The target was an Appr-1-p processing protein from Paenibacillus, or possibly one domain of it. Its site combined a helical face rich in charged side chains with neighbouring loops bearing glycines and hydrophobic residues.

The target sequence was: MTIQIVNGDLLEASEDILGHQVNCQGVMGSGIAKILRDRYPSLYPEYKKYCDQYTPDGLLGHCQLVQTGAKYTANLFGQLNYGRSKIRYTDYAALEQALTTLKTEAQAKGLSVALPYNIGCGLANGEWSVVEEMIGKVFADYEVTLYKI

The starting design, a 92-residue minibinder, was: QSLFERLLRDPSLRDLYEDMSTHLRRTLRSTGELAPGDGLDSSQERALRAMFVYYAPKIQRGESSEEDFFFLFGDIMQDPEARREFLAAAAQ

Computed backbone of the complex, before any changes:
Amino acid sequence: MTIQIVNGDLLEASEDILGHQVNCQGVMGSGIAKILRDRYPSLYPEYKKYCDQYTPDGLLGHCQLVQTGAKYTANLFGQLNYGRSKIRYTDYAALEQALTTLKTEAQAKGLSVALPYNIGCGLANGEWSVVEEMIGKVFADYEVTLYKI
Amino acid sequence: QSLFERLLRDPSLRDLYEDMSTHLRRTLRSTGELAPGDGLDSSQERALRAMFVYYAPKIQRGESSEEDFFFLFGDIMQDPEARREFLAAAAQ
């Protein structure tokens, strides 16, 4: 078994890396991104600095690992834009690439990984059945914990 | 000091303005309307400041939320016609 689901707050997770999906426009204005930005003062400046090295399209599929206190936060560039419309902002290929990079780096460093349950499926309108299957494939040989409120 | 400068003393509103500025620059670079490394021109800056000065006091008074404004601005940046109208209003 490679996916564990825990009822709890991601910000209270015991894992070494907290992952979340980010847009490629260089802003963290809503959802879990805003919460993490407020919690970890270093997160947003590092995210912006990283974004400035690329065009928006050039960021799709990237995973940026940022040291945030005693943990890491992984910015997963799984969507180009953000919004409240009913279109799907989550780019499945980009999210899979970002998750693959996260898993590879975490495994190489022996670091545990936590993700929010429904990652990419809230305001970004991804389908959880698709994303959950994707996570299962990427983390087939390495454990990941999903935090569900 | 101007109203704009006073509003930027609030760290939350300063972050909001930085987000607006970042998003507009990245959008204009994607369309080729702004060269890599260039800052916004005076007309583009006026458009940002005008919108910010209009909405930021409403946020401070609780009449609007930062999140609602964040999504409104994002919608404008994603819509070429709305973006052109936003920028054109400041050119007048």

The binder met the site with two helices. Helix 2 lay along the target's Gln25, Val27, Arg37, Tyr44 and Lys48, while helix 4 faced the target loops carrying Ser30, Tyr82 and Arg84. Every structure here was predicted, and every binding outcome was computed from those structures rather than measured.

The first step was E67D+D68P, and predicted binding deteriorated sharply relative to the running best, then the starting design. The binder's Glu67 and Asp68 had both formed salt bridges with the target's Arg84, and the variant could not be placed reliably. A shorter acid may have lacked reach, or proline may have disturbed helix 4; the pair did not separate these possibilities.

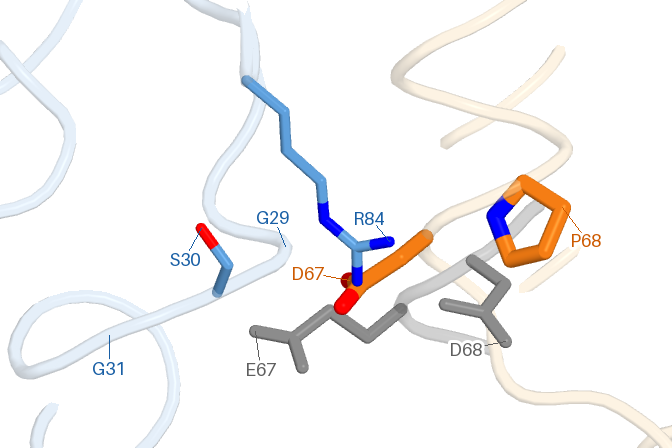
E67D+D68P laid onto the earlier pose near target Gly29, Ser30, Gly31 and Arg84, with old side chains gray, new ones orange and target residues blue. In every panel, a dashed line is a polar contact in that particular model; the discussion ignores those that don't recur across predictions.

Next came M20Q, which greatly improved modelled binding and became the running best. Neither methionine nor glutamine at this helix 2 position kept a consistent contact with the target. The contacts therefore did not explain the gain, though an effect on the binder's own structure was possible.

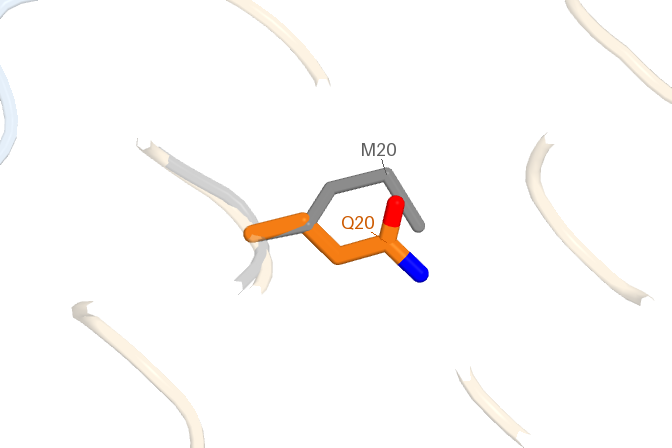
M20Q, with no target residue close enough to be drawn.

With S30E, binding was expected to decrease, and the change was dropped. The binder's Ser30, on helix 2, had rested against the target's Pro56. Glutamate instead brought a negative charge close to the target's Asp57, so repulsion was the likely cost.

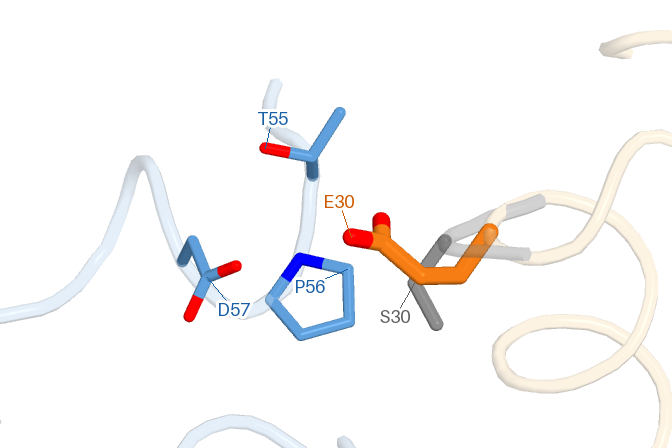
S30E beside target Thr55, Pro56 and Asp57.

The predicted outcome of D19A+F71A was a loss. The binder's Asp19 had formed a salt bridge with the target's Arg37 and a hydrogen bond with Tyr44, and alanine kept neither. The binder's Phe71 had nestled among target Ser30, Tyr82, Gly83, Arg84 and Leu123, of which alanine reached only Arg84. Either truncation could have been responsible, and neither was kept.

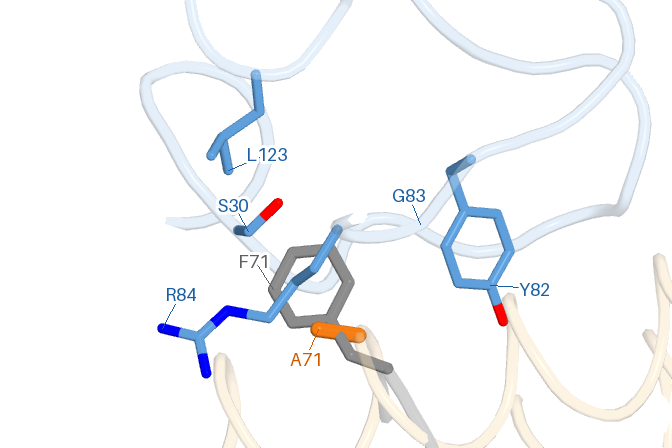
F71A among target Ser30, Tyr82, Gly83, Arg84 and Leu123.

The following step was H23T, and computed binding fell steeply. The binder's His23, on helix 2, had lain against the target's Gln25 and Tyr82, hydrogen bonding to the tyrosine. Threonine retained that bond but lost Gln25, and the backbone of binder Phe70 lost its own bond to Tyr82. A hydrogen bond alone was apparently no substitute for the ring's reach, so histidine stayed.

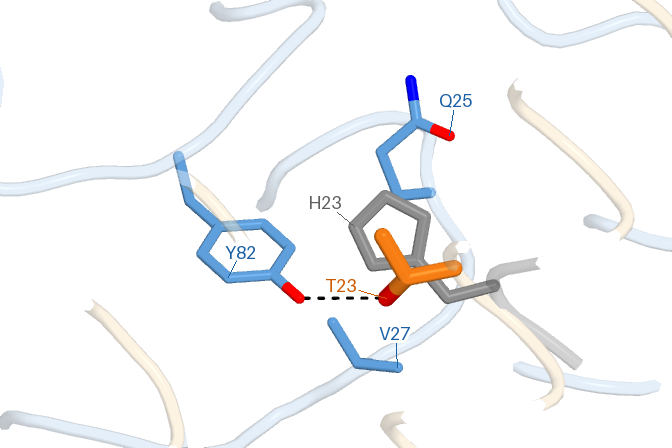
H23T near target Gln25, Val27 and Tyr82.

Then came G74Y, which greatly worsened predicted binding. The binder's Gly74, on helix 4, had only grazed the target's Tyr82, and with tyrosine there no dependable bound arrangement emerged. Glycine's lack of a side chain probably let the helix approach the target loop closely. It was retained.

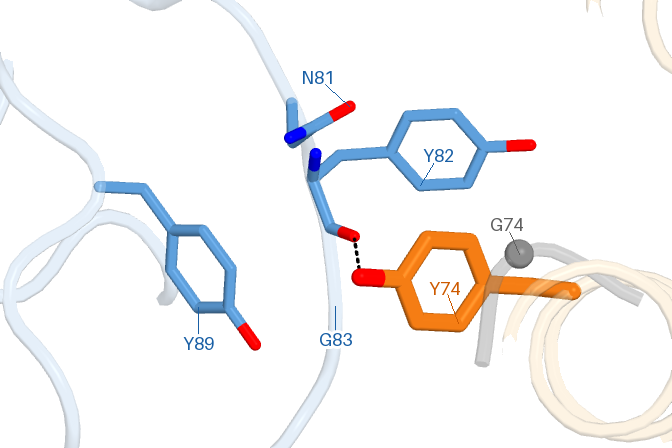
G74Y near target Asn81, Tyr82, Gly83 and Tyr89.

With R26F+F71Y, binding was expected to stay about level, and the running best stood. The binder's Arg26 had hydrogen bonded to the backbone of target Cys24, Cys51 and Tyr54. Phenylalanine gave up those bonds but lay against target Gln25, Gly26, Cys51 and Asp52, while binder Arg29 gained a salt bridge to Asp52. Tyrosine at binder position 71 kept the old ring's neighbours and added a hydrogen bond to target Ser30. Gains and losses may have cancelled.

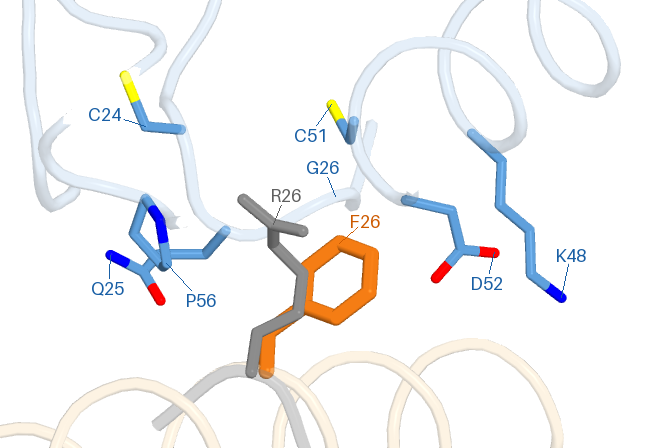
R26F among target Cys24, Gln25, Gly26, Lys48, Cys51, Asp52 and Pro56.

The modelled outcome of F71L was essentially no change, and it was not adopted at this step. Leucine kept the target's Gly83, Arg84 and Leu123 but released Ser30 and Tyr82. Nearby, binder Glu67 and Asp68 lost their salt bridges to Arg84, while Phe70 gained contact with target Met28. Position 71 thus seemed able to manage without an aromatic ring.

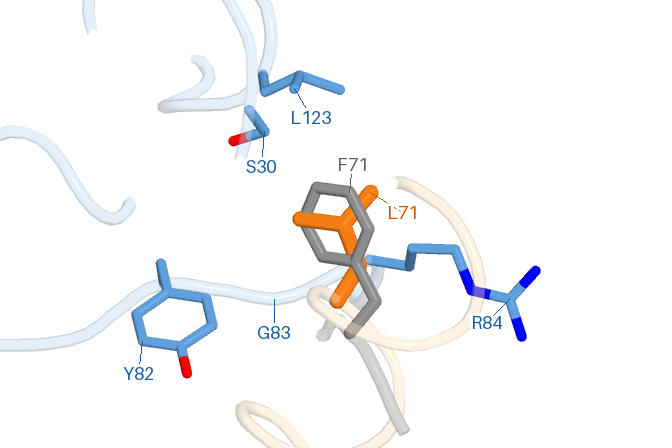
F71L among target Ser30, Tyr82, Gly83, Arg84 and Leu123.

The next step was F69Q+F71L; predicted binding improved, and both changes entered the running best. Leu71 made the same contacts as in the previous step, and binder position 69 had no lasting target contact with either side chain. On helix 2, His23 gained a hydrogen bond to target Gln25, and Arg26 a salt bridge to target Asp52. Since F71L alone had been neutral, F69Q appeared to make the difference, at least alongside leucine, and presumably indirectly.

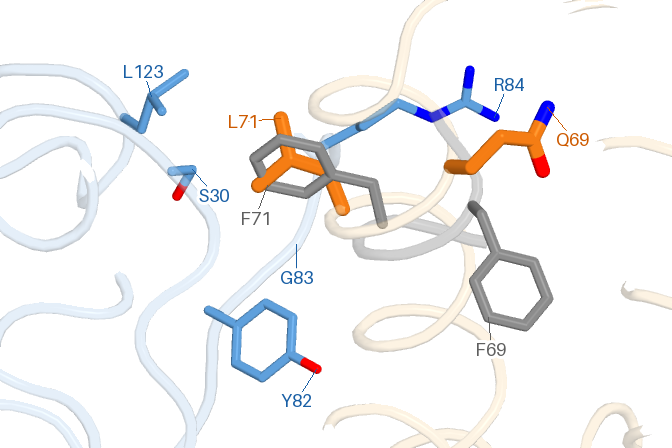
F69Q+F71L, with target Ser30, Tyr82, Gly83, Arg84 and Leu123.

Then came P11K, which left computed binding about where it was. Neither proline nor lysine at this helix 2 position engaged the target consistently, which fitted the flat result. The running best kept its proline.

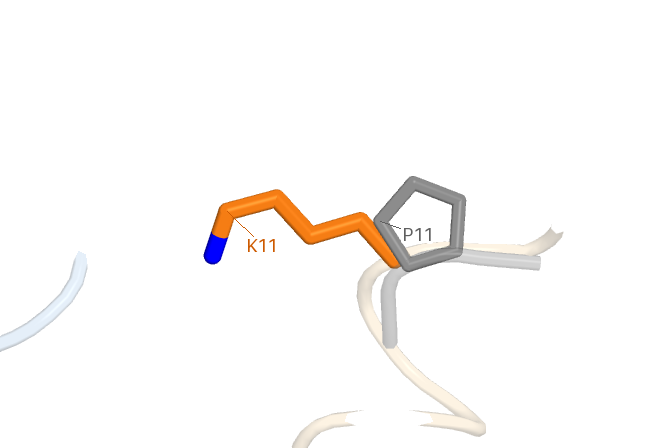
P11K, with no target residue near enough to be drawn.

With H23I+F70L, binding was expected to decrease greatly, and both changes were discarded. The binder's His23 had hydrogen bonded to target Gln25 and Tyr82, and its Phe70 had covered target Val27, Gly29, Ser30 and Tyr82. The variant had no trustworthy placement. Removing both rings around Tyr82 may have undermined the centre of the interface, though their separate shares were unknown.

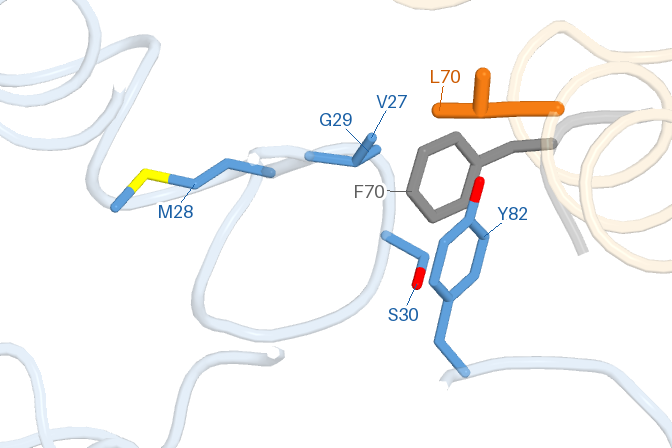
F70L near target Val27, Met28, Gly29, Ser30 and Tyr82.

The predicted outcome of D15Q+D68N was a large loss, so both aspartates stayed. In the running best, binder Asp15 only brushed the target's Arg37, and Asp68 only brushed Arg84. The neutral amides lost even those contacts, while hydrogen bonds from binder Thr22 to target Lys48 and from binder Asp75 to target Tyr89 disappeared. Attraction between acids and arginines may have mattered more than such light contact suggested.

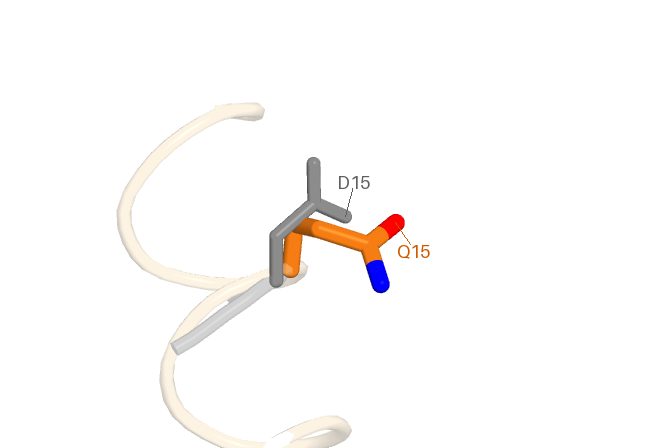
D15Q, with the old binder laid onto the new pose and no target residue close enough to be drawn.

Next was D15Y, and modelled binding deteriorated, leaving the running best in place. Tyrosine skimmed the target's Arg37 much as aspartate had, but without its charge. Farther away, binder Glu67 and Asp75 lost hydrogen bonds to target Gly31 and Tyr89. Together with the previous step, this suggested that position 15 benefited from a negative charge.

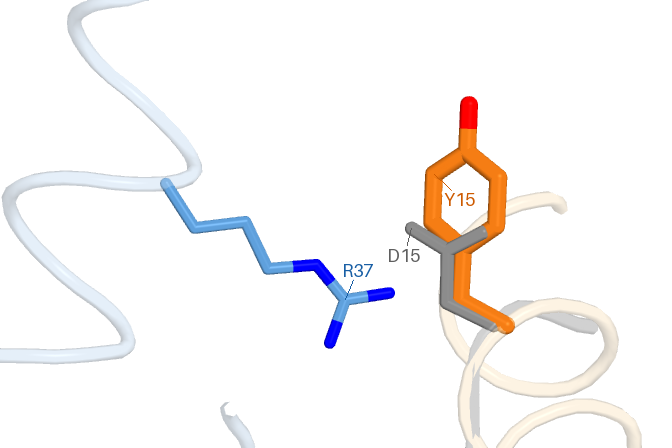
D15Y beside target Arg37.

Then came G74V+D75S, which greatly worsened predicted binding and was set aside. The binder's Asp75 had formed a salt bridge with the target's Arg84 and hydrogen bonded to its backbone and to Tyr89. The variant found no convincing position on the target. Serine lacked that charge, and valine, like tyrosine earlier, may have crowded the space left by Gly74; either could have been enough.

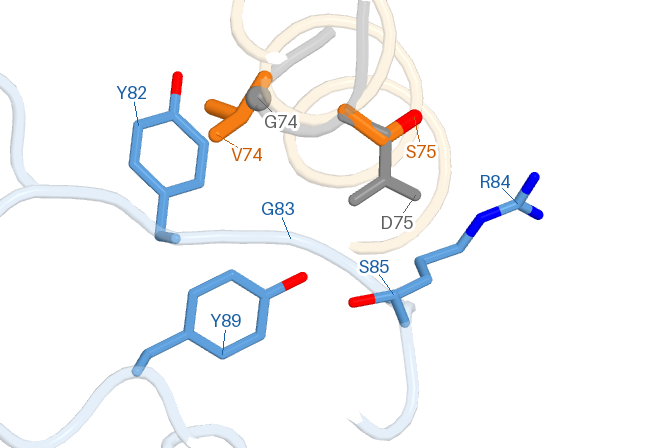
G74V+D75S laid onto the earlier pose near target Tyr82, Gly83, Arg84, Ser85 and Tyr89.

With R26A+F70L, binding was expected to fall far below the running best, which stood. Alanine at binder position 26 touched only the target's Gln25, giving up arginine's backbone hydrogen bonds and its salt bridge to Asp52. Leucine at position 70 kept target Val27, Gly29 and Tyr82 but lost Ser30. Since phenylalanine had been tolerated at 26 in another pair, lost bulk may have counted as much as lost charge, though F70L could also have contributed.

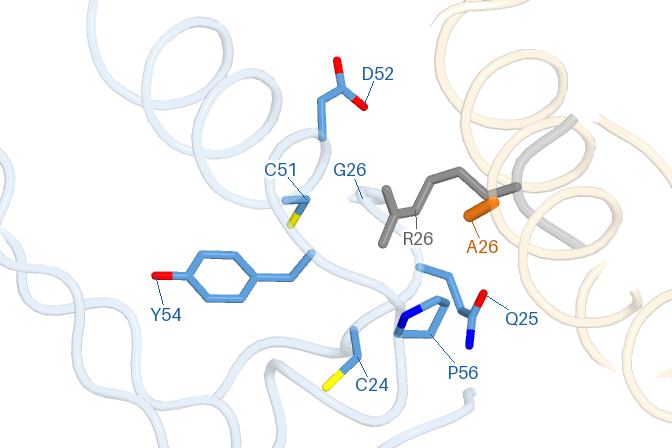
R26A among target Cys24, Gln25, Gly26, Cys51, Asp52, Tyr54 and Pro56.

The computed outcome of R26K+E67H was a heavy loss, and neither change was kept. The binder's Lys26 still bonded to the backbone of target Cys51 and Tyr54, but missed Cys24 and the Asp52 salt bridge. At binder position 67, glutamate had rested on target Ser30 and bonded to the Gly31 backbone, whereas histidine made only glancing contact with Ser30 and Leu123. Keeping a positive charge at 26 did not protect this pair, but the cost could not be assigned to either change.

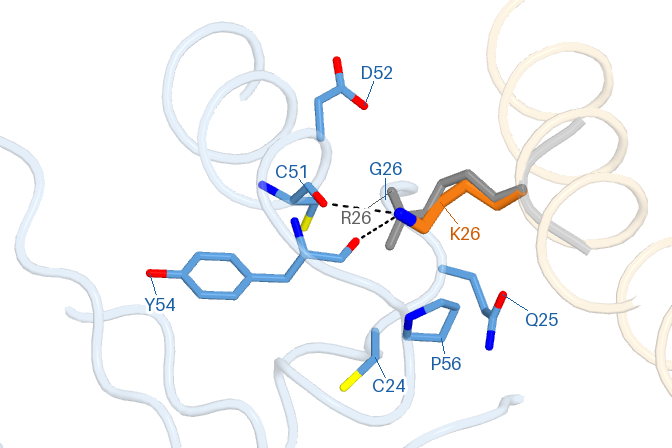
R26K among target Cys24, Gln25, Gly26, Cys51, Asp52, Tyr54 and Pro56.

The next step was P11K+Y54K; predicted binding improved, and the pair joined the running best. This time the binder's Lys11 formed a salt bridge with the target's Asp38, and binder Glu18 gained bridges to target Arg37 and Lys48. The binder's position 54, on helix 3, had no regular target contact before or after. Because P11K alone had been neutral, Y54K seemed to help indirectly, perhaps by letting those charges line up.

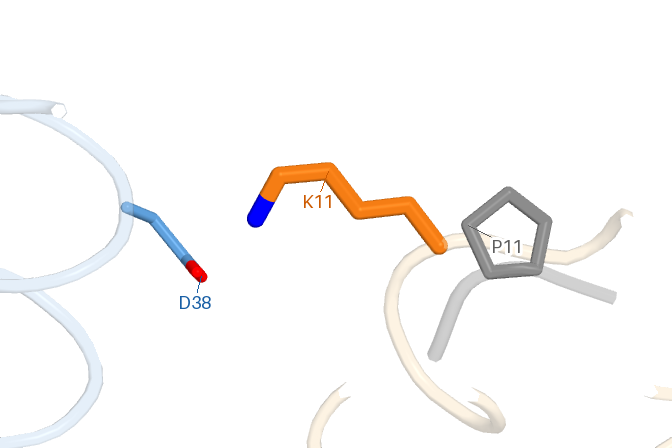
P11K beside target Asp38.

Then came E18D+L71F, which greatly worsened modelled binding and was rejected. The binder's Glu18 had bridged the target's Arg37 and Lys48 while lying against Tyr44; the shorter aspartate lost those bridges and scarcely reached the tyrosine. Phenylalanine at binder position 71 regained target Ser30 and Tyr82, although binder Asp75 lost its bond to the Arg84 backbone. Leucine and phenylalanine had earlier performed alike, making E18D the likelier cause, though it was never tried alone.

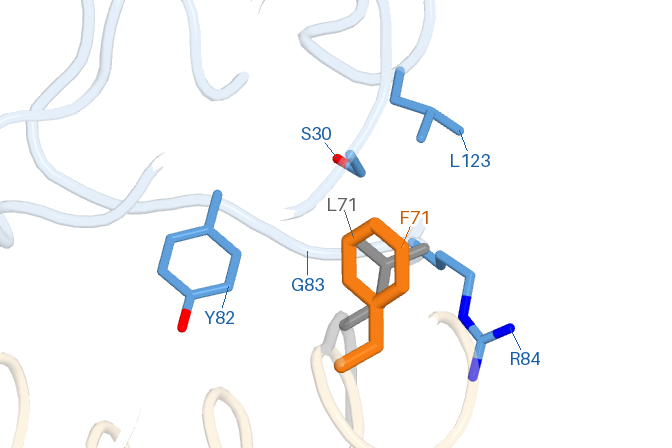
L71F among target Ser30, Tyr82, Gly83, Arg84 and Leu123.

The best design overall carried P11K+M20Q+Y54K+F69Q+F71L. It was predicted to bind far better than the start, with a confidently modelled interface.

Its sequence was: QSLFERLLRDKSLRDLYEDQSTHLRRTLRSTGELAPGDGLDSSQERALRAMFVKYAPKIQRGESSEEDQFLLFGDIMQDPEARREFLAAAAQ

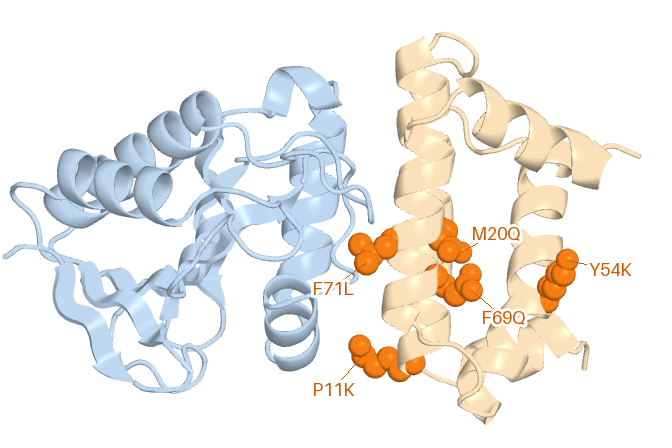
The whole final complex, with the target pale blue, the binder pale orange and side chains that differ from the start as orange spheres.

So what did this target want from a binder? On helix 2, the predictions favored complementary charges with enough reach: acids at 15 and 19 facing target Arg37, a glutamate at 18 spanning Arg37 and Lys48, and a lysine at 11 facing Asp38, which helped only in company with Y54K. They favored histidine at 23, against target Gln25 and Tyr82, and a large side chain at 26, with arginine supplying backbone hydrogen bonds and a bridge to target Asp52.

On helix 4, they favored phenylalanine at 70 over the target's Val27 to Ser30 loop, leucine or an aromatic ring at 71 against Gly83, Arg84 and Leu123, glycine at 74, and acids at 67, 68 and 75 around Arg84. Much of that evidence came from paired changes. Away from direct contact, they favored polar residues: glutamine at 20 and, in their respective pairs, glutamine at 69 and lysine at 54.

The things to avoid, by these predictions, were an acid at binder position 30 beside target Asp57, bulk at 74, loss of the ring at 23, and shortening or neutralizing the acids that faced the target's arginines.